How does a protein grip a surface where oily side chains lie among acidic ones? That is the problem posed by this site on a BrnT family toxin from an Acidobacteriota bacterium. Covering nonpolar groups is generally favorable, but a carboxylate stripped of water needs a new polar partner.

The target sequence: MEFEWDENKNVANIKNHDGISFEKAVKAFDDDLAIPFEDLEHSDENETRYGLIEMCETSLVFVSFTFRGENCRIISARKASRKMEKIYADND

Our binder is a nanobody, starting from: QVQLQESGGGLVQAGGSLRLSCVASGRTLSKDAVVWFRQAPGKERKFVAAILRRGILYAESVKGRFTISRDNAKNTVHLQMNSLKPEDTAVYYCHSVRPYTGESYWGKGTQVTVSS

Co-folded model of the target and the binder:
């Protein structure tokens, strides 16, 4: 499984989301405590979006992605909300 | 030598059920992300379901019909496939991804054929 993304969206994500790059976000797929879920608010009839709450270096990050063939396509990455932080911590 | 082996495929009539297994040797799956993909003839591989330590994802086309599960004692991941449709006909592959290293492995696939 390989990762892909739109480089323009990556540049915009760095600008808009605290310097978080998609390159950095995909390293957090290494977090064995990451929590996946379906992102129903951003899914449409043609493409299901998924989310991953994951530890990226020292910050908890929410990554939005989908599958294109056997590839994982990164759509956005941002700091986790307080609700997401609680979800991640409570699943001890 | 790490190996993944799928089993449980076969020929089944529409509406039937099959249970696929993915057994690992040379590697413990308990912390891995394990993903089922399928490939219909002439098509690219497509995501079916994933199991992580802390959650499960399904493709919309299989949600409610397929159940992914993990049996750590047997180092096995299962895909229970119910209410099968002809469009589920494919080779099913399991894929494992080790946390922290990103090391990944593919199984050889098991054929599922659903007749109308």
């Amino acid at each position: 499984m390989e990762f892909e993304w739109d480089e323009n969206k990556n540049v915009a994500n760095i600008k808009n989301h605290d310097g978080i790059s998609f390159e950095k976000a995909v390293k957090a797929f290494d977090d064995d405590l990451a929590i996946p879920f379906e992102d129903l608010e951003h899914s449409d009839e043609n493409e299901t979006r998924y989310g991953l709450i994951e530890m990226c270096e020292t910050s908890l990050v929410f990554v939005s992605f989908t599958f294109r063939g056997e590839n994982c396509r990164i759509i956005s990455a941002r700091k986790a909300s307080r609700k997401m932080e609680k979800i991640y911590a409570d699943n001890d | 030598q790490v190996q993944l082996q799928e089993s449980g495929g076969g020929l089944v009539q529409a509406g039937g059920s099959l249970r696929l297994s993915c057994v690992a040797s040379g590697r413990t799956l308990s912390k891995d992300a394990v993903v089922w993909f399928r490939q219909a003839p002439g098509k690219e591989r497509k995501f079916v379901a994933a199991i992580l330590r802390r959650g499960i994802l399904y493709a919309e086309s299989v949600k409610g019909r397929f159940t992914i599960s993990r049996d750590n004692a047997k180092n096995t991941v299962h895909l229970q496939m119910n209410s099968l449709k002809p469009e589920d006909t494919a080779v099913y592959y399991c894929h494992s991804v080790r946390p922290y290293t990103g090391e990944s492995y593919w199984g050889k696939g098991t054929q599922v054929t659903v007749s109308s």

Every structure here is computed, and every effect on binding comes from a calculation rather than an experiment. Residues are numbered sequentially along each chain, not by an antibody scheme. Each candidate is made from, and compared with, the best design so far: the incumbent.

## Candidate 1: R53→I

Binder R53, in the CDR2 loop, lies against target D32 and forms a salt bridge with it. Does R53→I hurt or help binding?

Result: It hurts predicted binding greatly, and no reliable docked arrangement emerges. Isoleucine cannot pair with a carboxylate, which may explain the loss.

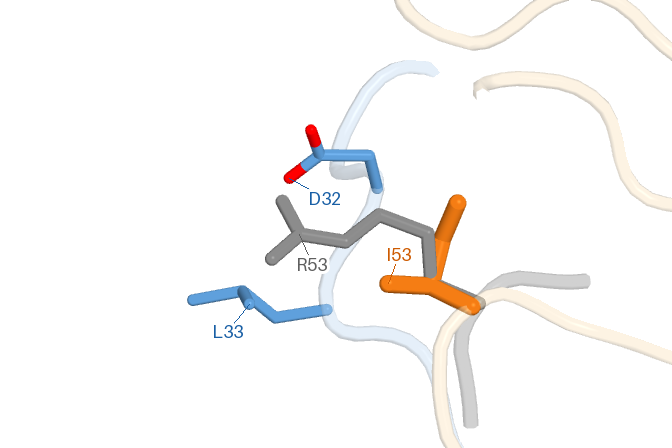
R53→I beside target D32 and L33, with the old side chain gray, the new one orange and target residues blue. These views use one predicted model apiece and draw its polar contacts as dashes; the text follows the consensus of the predictions, so the two can differ.

## Candidate 2: R54→G + H95→R

Binder R54 hydrogen-bonds to the backbone of target L33 and Y88 and touches L33, I35 and N91. In CDR3, H95 hydrogen-bonds to the backbone of target M1. Does R54→G + H95→R weaken or strengthen binding?

Result: It sharply weakens modelled binding, leaving the pose uncertain. Both replacements may break backbone hydrogen bonds, so we cannot blame either alone.

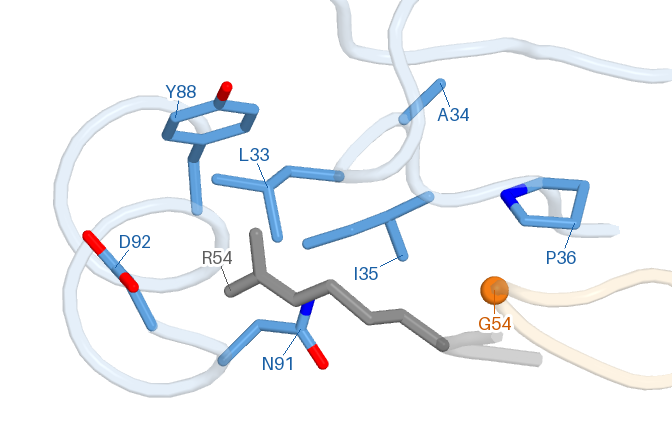
R54→G with target L33, I35, Y88 and N91.

## Candidate 3: R54→I + G55→N

Next to binder R54 and its bonds to the target backbone, G55 only grazes target P36. Which word fits binding after R54→I + G55→N: stronger or weaker?

Result: Much weaker, by prediction, with no dependable pose. Isoleucine's side chain cannot donate hydrogen bonds, and asparagine may crowd the loop; either could matter.

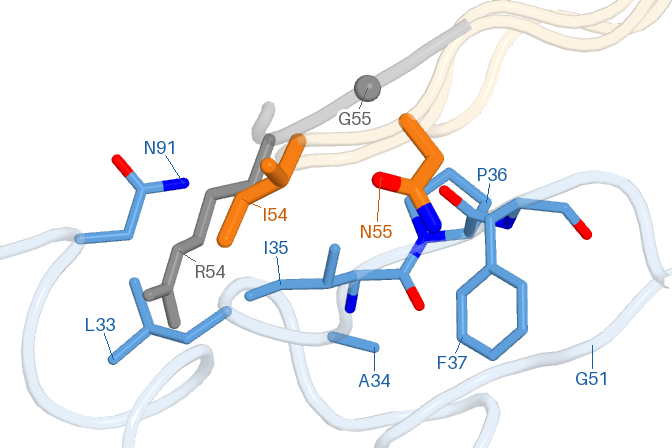
R54→I + G55→N overlaid on the earlier pose, near target L33, I35 and P36.

## Candidate 4: G55→V

Now binder G55, with its faint touch on target P36, changes alone. Is G55→V beneficial, detrimental or neutral?

Result: Strongly detrimental in the model, which cannot place the binder with confidence. Glycine takes little room and permits unusual backbone angles, and this loop may need either property.

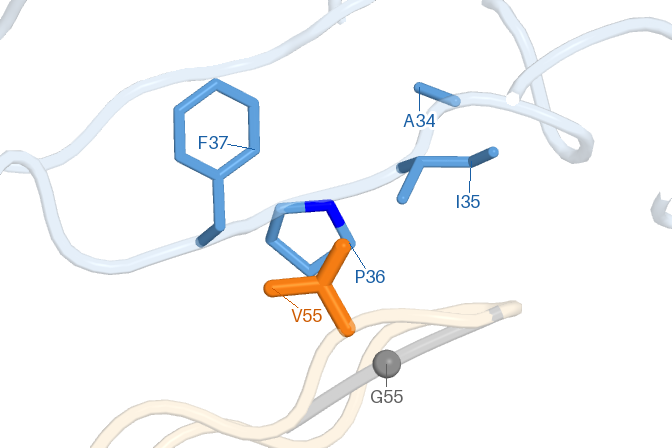
G55→V overlaid on the earlier pose, near target A34 and P36.

## Candidate 5: R54→Q + I56→Y

Binder R54 holds the backbone of target L33 and Y88, while its CDR2 neighbor I56 just brushes target P36. Does R54→Q + I56→Y bind better or worse than the incumbent?

Result: Far worse, as computed, and without a trustworthy pose. Glutamine is shorter than arginine and uncharged, so it may not sustain those bonds, though the bulky tyrosine could also be responsible.

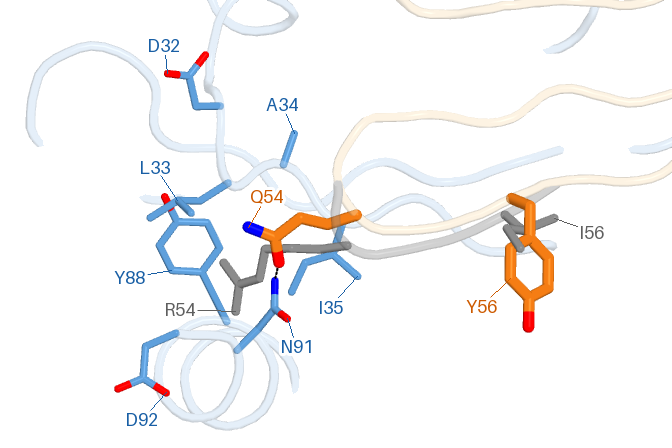
R54→Q + I56→Y with target L33, I35 and Y88.

## Candidate 6: R98→L

Binder R98, in CDR3, makes no consistent contact with the target. Will R98→L hurt or help?

Result: It hurts predicted binding badly, and the pose is unresolved. The contacts do not explain this loss.

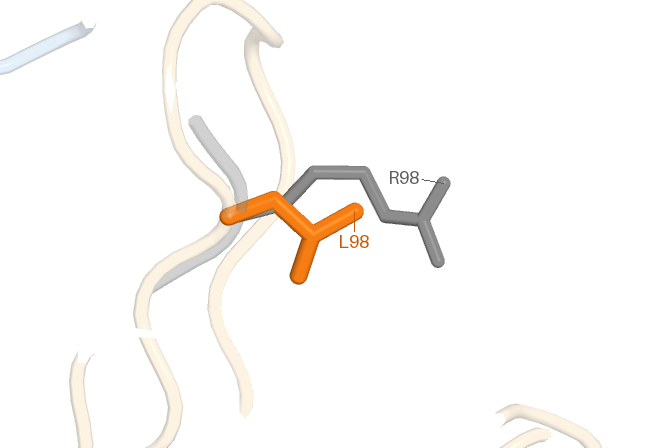
R98→L overlaid on the earlier pose, with no target residue close enough to draw.

## Candidate 7: G55→V + Y100→R

Binder G55 skims target P36. In CDR3, Y100 rests on target D30 and D32, hydrogen-bonding to the latter. Does G55→V + Y100→R weaken or strengthen the interaction?

Result: It greatly weakens the computed interaction, and no clear pose appears. Arginine near two aspartates sounds attractive, but G55→V is already damaging alone, so we learn little about position 100.

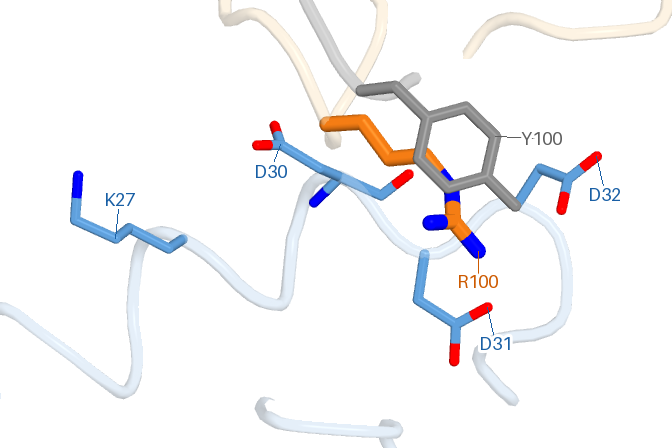
Y100→R overlaid on the earlier pose, near target D30 and D32.

## Candidate 8: V97→M + Y100→S

In CDR3, V97 scarcely reaches target M1, while Y100 covers target D30 and D32. Is binding stronger or weaker with V97→M + Y100→S?

Result: Stronger, the model predicts, and this becomes the incumbent. Binder M97 nestles against target M1, F3 and F29, while S100 only brushes D30. Binder F37 also gains contact with target M1, and binder P99 with target D30. Methionine's longer reach into a nonpolar patch is a plausible cause, but neither replacement is tested alone.

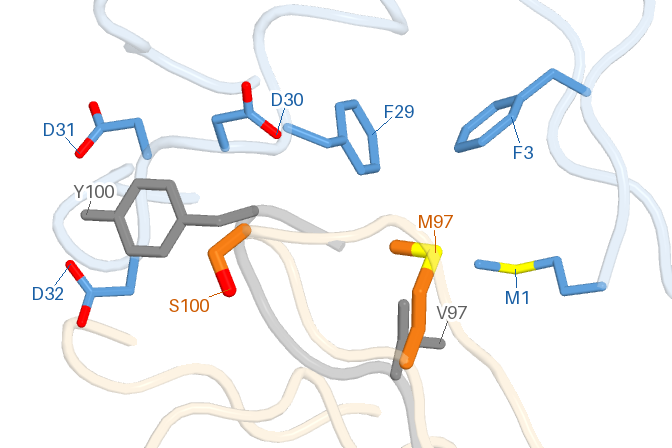
V97→M + Y100→S with target M1, F3, F29, D30 and D32.

## Candidate 9: G55→F + L57→F

Binder G55 hardly meets target P36, whereas L57, also in CDR2, sits against the target's strand residues P36, F37, Y50 and F65. Which label suits G55→F + L57→F: beneficial, detrimental or neutral?

Result: Severely detrimental to predicted binding, with no reliable placement. Two added rings may be more than this loop can accommodate against the strands.

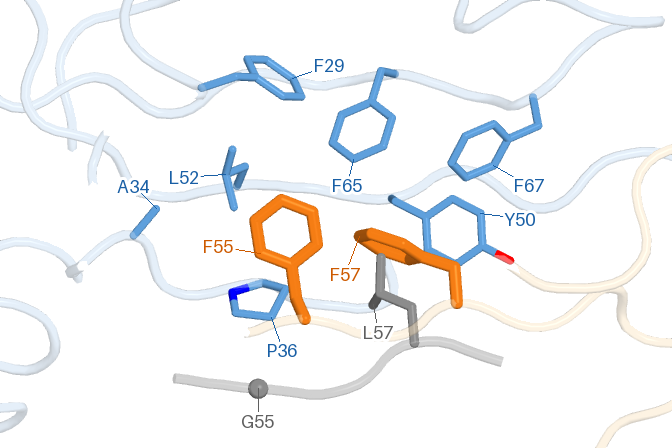
G55→F + L57→F with target P36, Y50, L52 and F65.

## Candidate 10: P99→A

Binder P99, in CDR3, touches target D30 and D32 and shares a backbone-to-backbone hydrogen bond with D30. Does P99→A leave binding better or worse than the incumbent's?

Result: Better, by prediction, and the replacement is kept. A99 contacts target F3 and V26, and its backbone still bonds to D30. Binder S100 now hydrogen-bonds to that aspartate through both backbone and side chain. Removing proline's ring probably lets the loop settle into a closer fit.

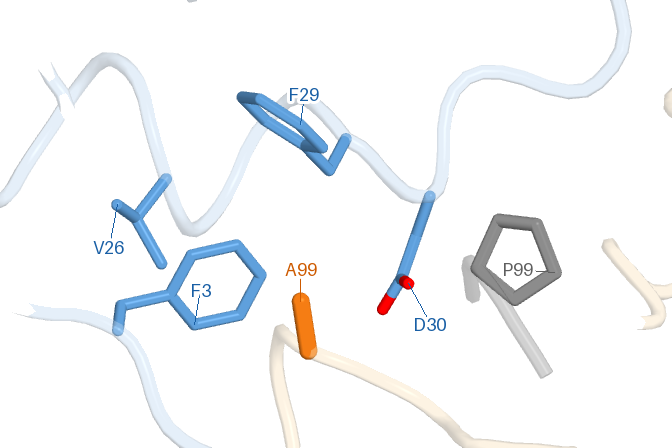
P99→A near target F3, V26 and D30, with the old binder overlaid on the new pose.

## Candidate 11: R54→F + Y58→K

Binder R54 still bonds to the backbone of target L33 and Y88 and lies along L33 and I35. In the same loop, Y58 uses its backbone to bond to target Y50. Does R54→F + Y58→K hurt or help?

Result: It hurts modelled binding greatly. F54 instead meets target F29, A34, P36 and L52, K58 keeps the backbone bond, and binder A99 loses target V26. The new nonpolar contacts seemingly cannot make up for arginine's hydrogen bonds, although K58 may share the blame.

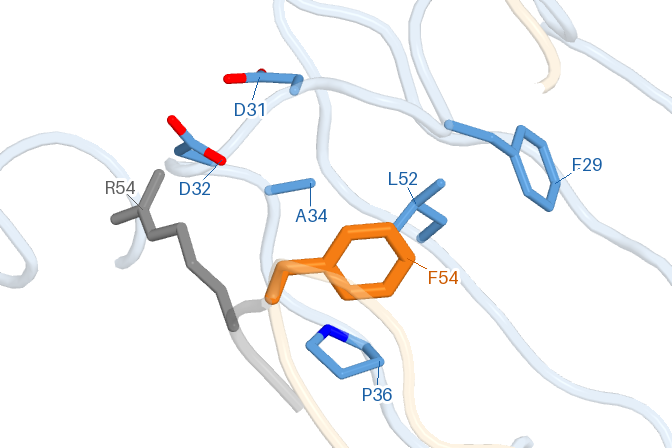
R54→F near target F29, A34, P36 and L52, with the old binder overlaid on the new pose.

## Candidate 12: A33→I + L52→F

Binder A33, in CDR1, has no lasting target contact, and binder L52, in CDR2, leans on target P36. Does A33→I + L52→F weaken or strengthen binding?

Result: It strengthens predicted binding, giving a new incumbent. I33 reaches target F29 and D30, F52 spans target P36 and L52, and binder R53 gains packing against target D32. Both larger side chains plausibly fill spare space, though we cannot divide the credit.

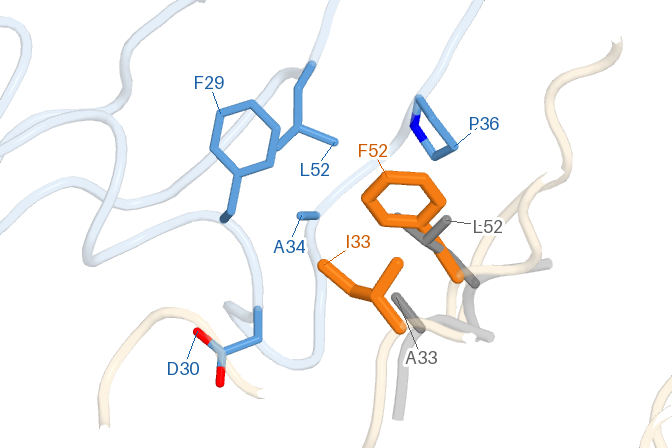
A33→I + L52→F with target F29, D30, P36 and L52.

## Candidate 13: G55→L

In this incumbent, binder G55 still makes only glancing contact with target P36. Stronger or weaker: what do you expect of G55→L?

Result: Computed binding is much weaker. L55 does press on P36, but binder F52 loses target P36 and L52, and binder R54 loses target I35. The added side chain appears to displace its neighbors.

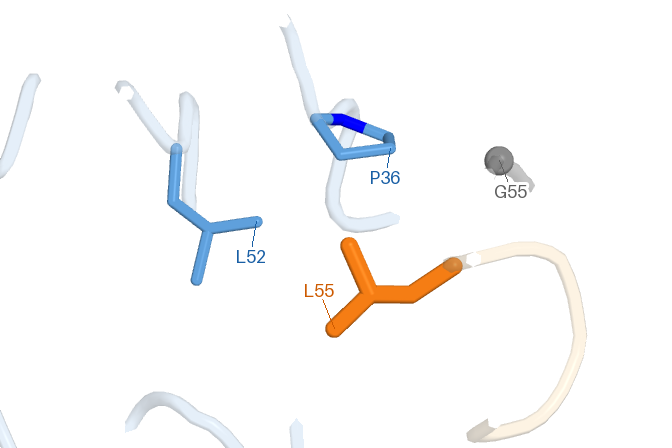
G55→L with target P36 and L52.

## Candidate 14: L57→D

Binder L57 rests among target P36, F37, Y50 and F65. Would you call L57→D beneficial, detrimental or neutral?

Result: Highly detrimental in the prediction, with no credible pose. Aspartate likely gives up the nonpolar packing and brings a negative charge near target E38.

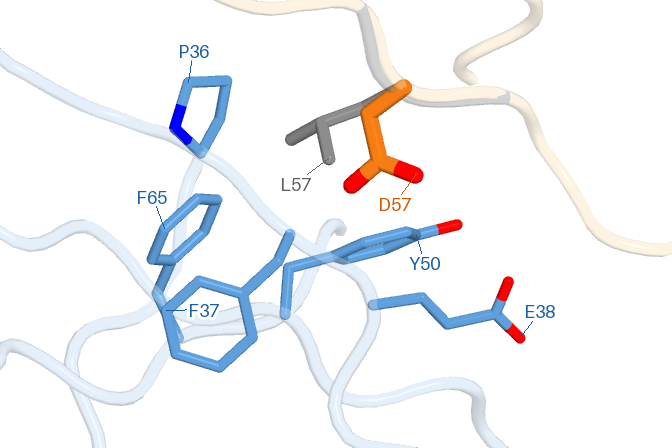
L57→D overlaid on the earlier pose, near target P36, E38, Y50 and F65.

## Candidate 15: F52→P + R53→K

Binder F52 covers target P36 and L52, and binder R53 forms its salt bridge with target D32. Is F52→P + R53→K a better or worse binder than the incumbent?

Result: Worse, as modelled, though not drastically. K53 preserves the salt bridge and adds a hydrogen bond to the backbone of target D30. However, P52 only grazes target P36, and binder R54 loses its bond to target Y88. Lost packing or a stiffened loop may outweigh whatever lysine offers.

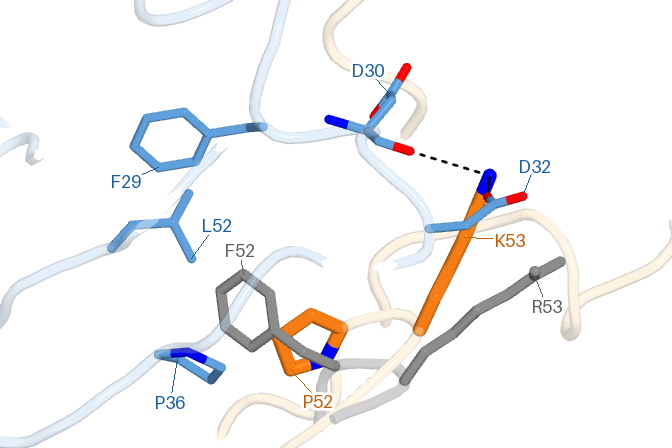
F52→P + R53→K with target D30, D32, P36 and L52.

## Candidate 16: F52→H + L57→K

Binder F52 and L57 share target P36, and between them also touch target F37, Y50, L52 and F65. Does F52→H + L57→K hurt or help?

Result: It hurts predicted binding severely, and the docking becomes uncertain. A polar ring and a charged amine are probably poor partners for this largely oily patch.

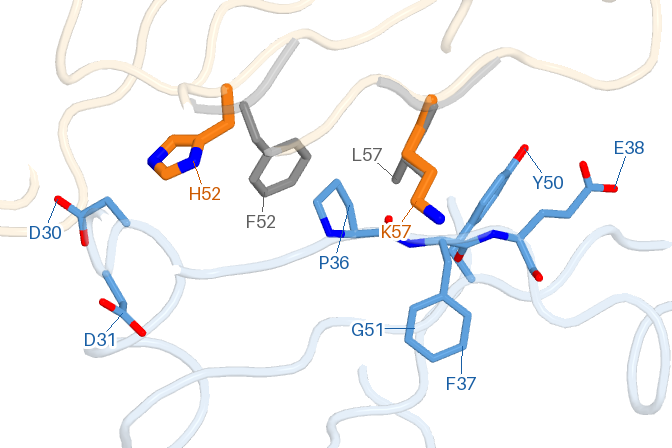
F52→H + L57→K overlaid on the earlier pose, near target P36, F37 and Y50.

## Candidate 17: I33→Y + A99→I

Binder I33 contacts target F29 and D30, while binder A99 now rests on target F3. Does I33→Y + A99→I weaken or strengthen binding?

Result: Neither; predicted binding is about steady, and the incumbent stays. Y33 keeps only target F29, while I99 touches target F3, V26 and K27 and bonds through its backbone to D30. Binder R98 gains a bond to the backbone of D30, but binder R53 loses its packing and salt bridge with target D32. Gains and losses may cancel.

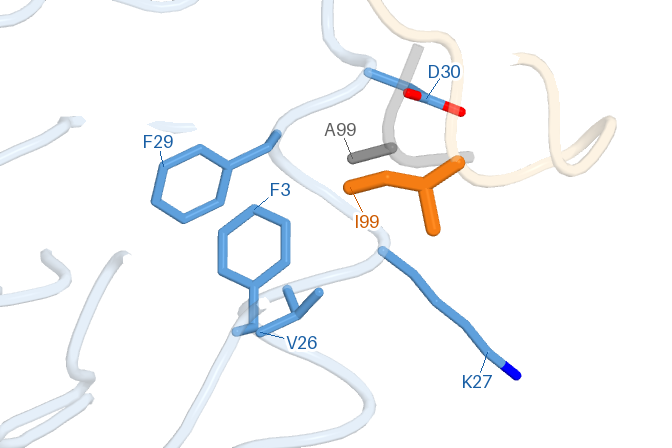
A99→I with target F3, V26, K27 and D30.

## Candidate 18: F52→G + L57→F

Binder F52 lies on target P36 and L52, and binder L57 on target P36, F37, Y50 and F65. Which describes binding with F52→G + L57→F: stronger or weaker?

Result: Far weaker, by calculation. G52 makes no stable contact, and F57 trades target F37 for target L52. Binder V35 gains target M1, but binder E44 and F47 lose target G69 and Y50 respectively, and binder R54 loses its bond to target L33. Relocating the ring may shift how the whole binder sits.

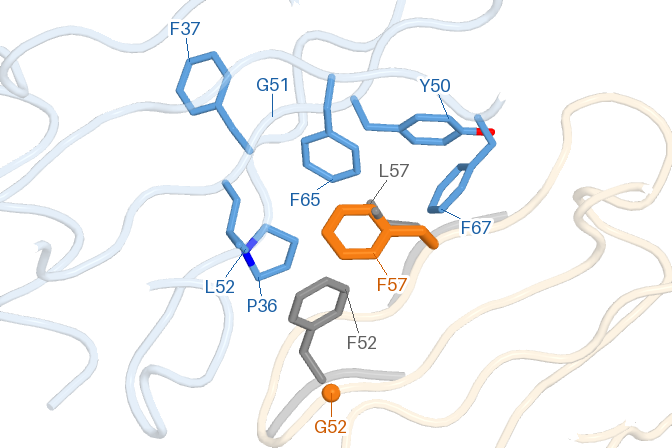
F52→G + L57→F with target P36, Y50, L52 and F65.

## Candidate 19: G55→S

Binder G55 lies just within reach of target P36, and serine adds only a small polar side chain. Is G55→S beneficial, detrimental or neutral?

Result: Strongly detrimental to predicted binding. S55 settles against P36, while binder R54 loses its bonds to target L33 and Y88 and its contact with I35. Even a small side chain seems to disturb the loop that positions this arginine.

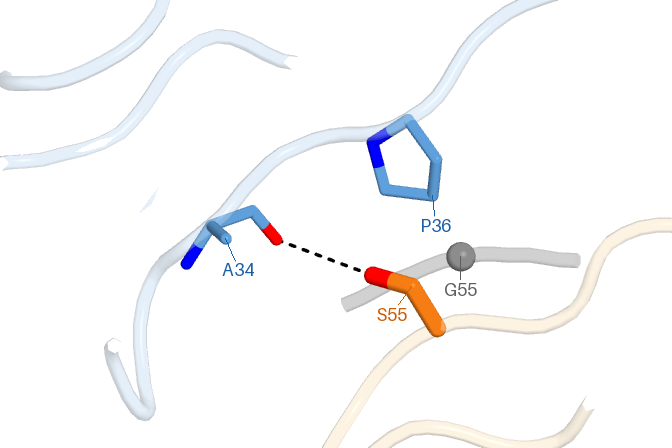
G55→S with target A34 and P36.

## What does this target want?

The best design is candidate 12, carrying A33→I + L52→F + V97→M + P99→A + Y100→S. It is predicted to bind far better than the start, with a confidently modelled interface.

Its sequence: QVQLQESGGGLVQAGGSLRLSCVASGRTLSKDIVVWFRQAPGKERKFVAAIFRRGILYAESVKGRFTISRDNAKNTVHLQMNSLKPEDTAVYYCHSMRASTGESYWGKGTQVTVSS

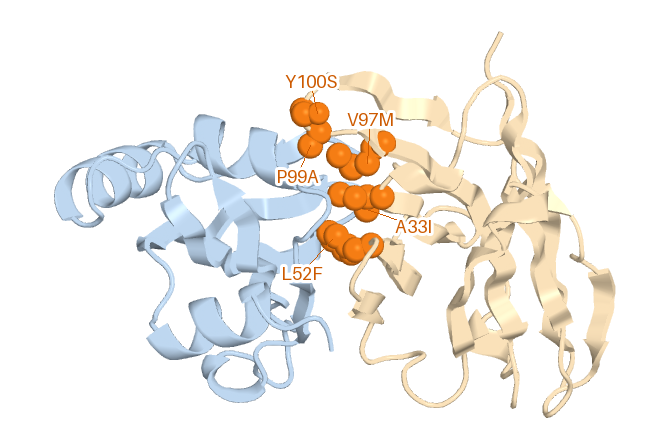
The final complex, with the target pale blue, the binder pale orange and side chains that differ from the start as orange spheres.

In the binder's CDR2, the predictions favor nonpolar side chains against the target's strands: phenylalanine at 52 over target P36 and L52, and leucine at 57 among target P36, F37, Y50 and F65. Between them, they favor a positive charge at 53 facing target D32, arginine at 54 bonding to the backbone of target L33, Y88 and D90, and glycine at 55. R54 is never replaced alone, so its importance is inferred.

Around target M1, F3 and F29, they favor hydrophobic reach from binder I33 and M97, each introduced as part of a pair. Alanine is preferred to proline at 99, with serine at 100 supplying hydrogen bonds to target D30. The unchanged framework completes the modelled interface: binder F37, R45 and W106 meet target E70, binder F47 covers target Y50 and F67, and binder K63 pairs with target E38.

What should you avoid? The predictions disfavor every side chain tried at binder position 55, removing the charge at 53, and putting a charge at 57. Candidates that give up R54 or make F52 smaller or polar also fare poorly. Judge each new contact together with what it costs the neighboring residues.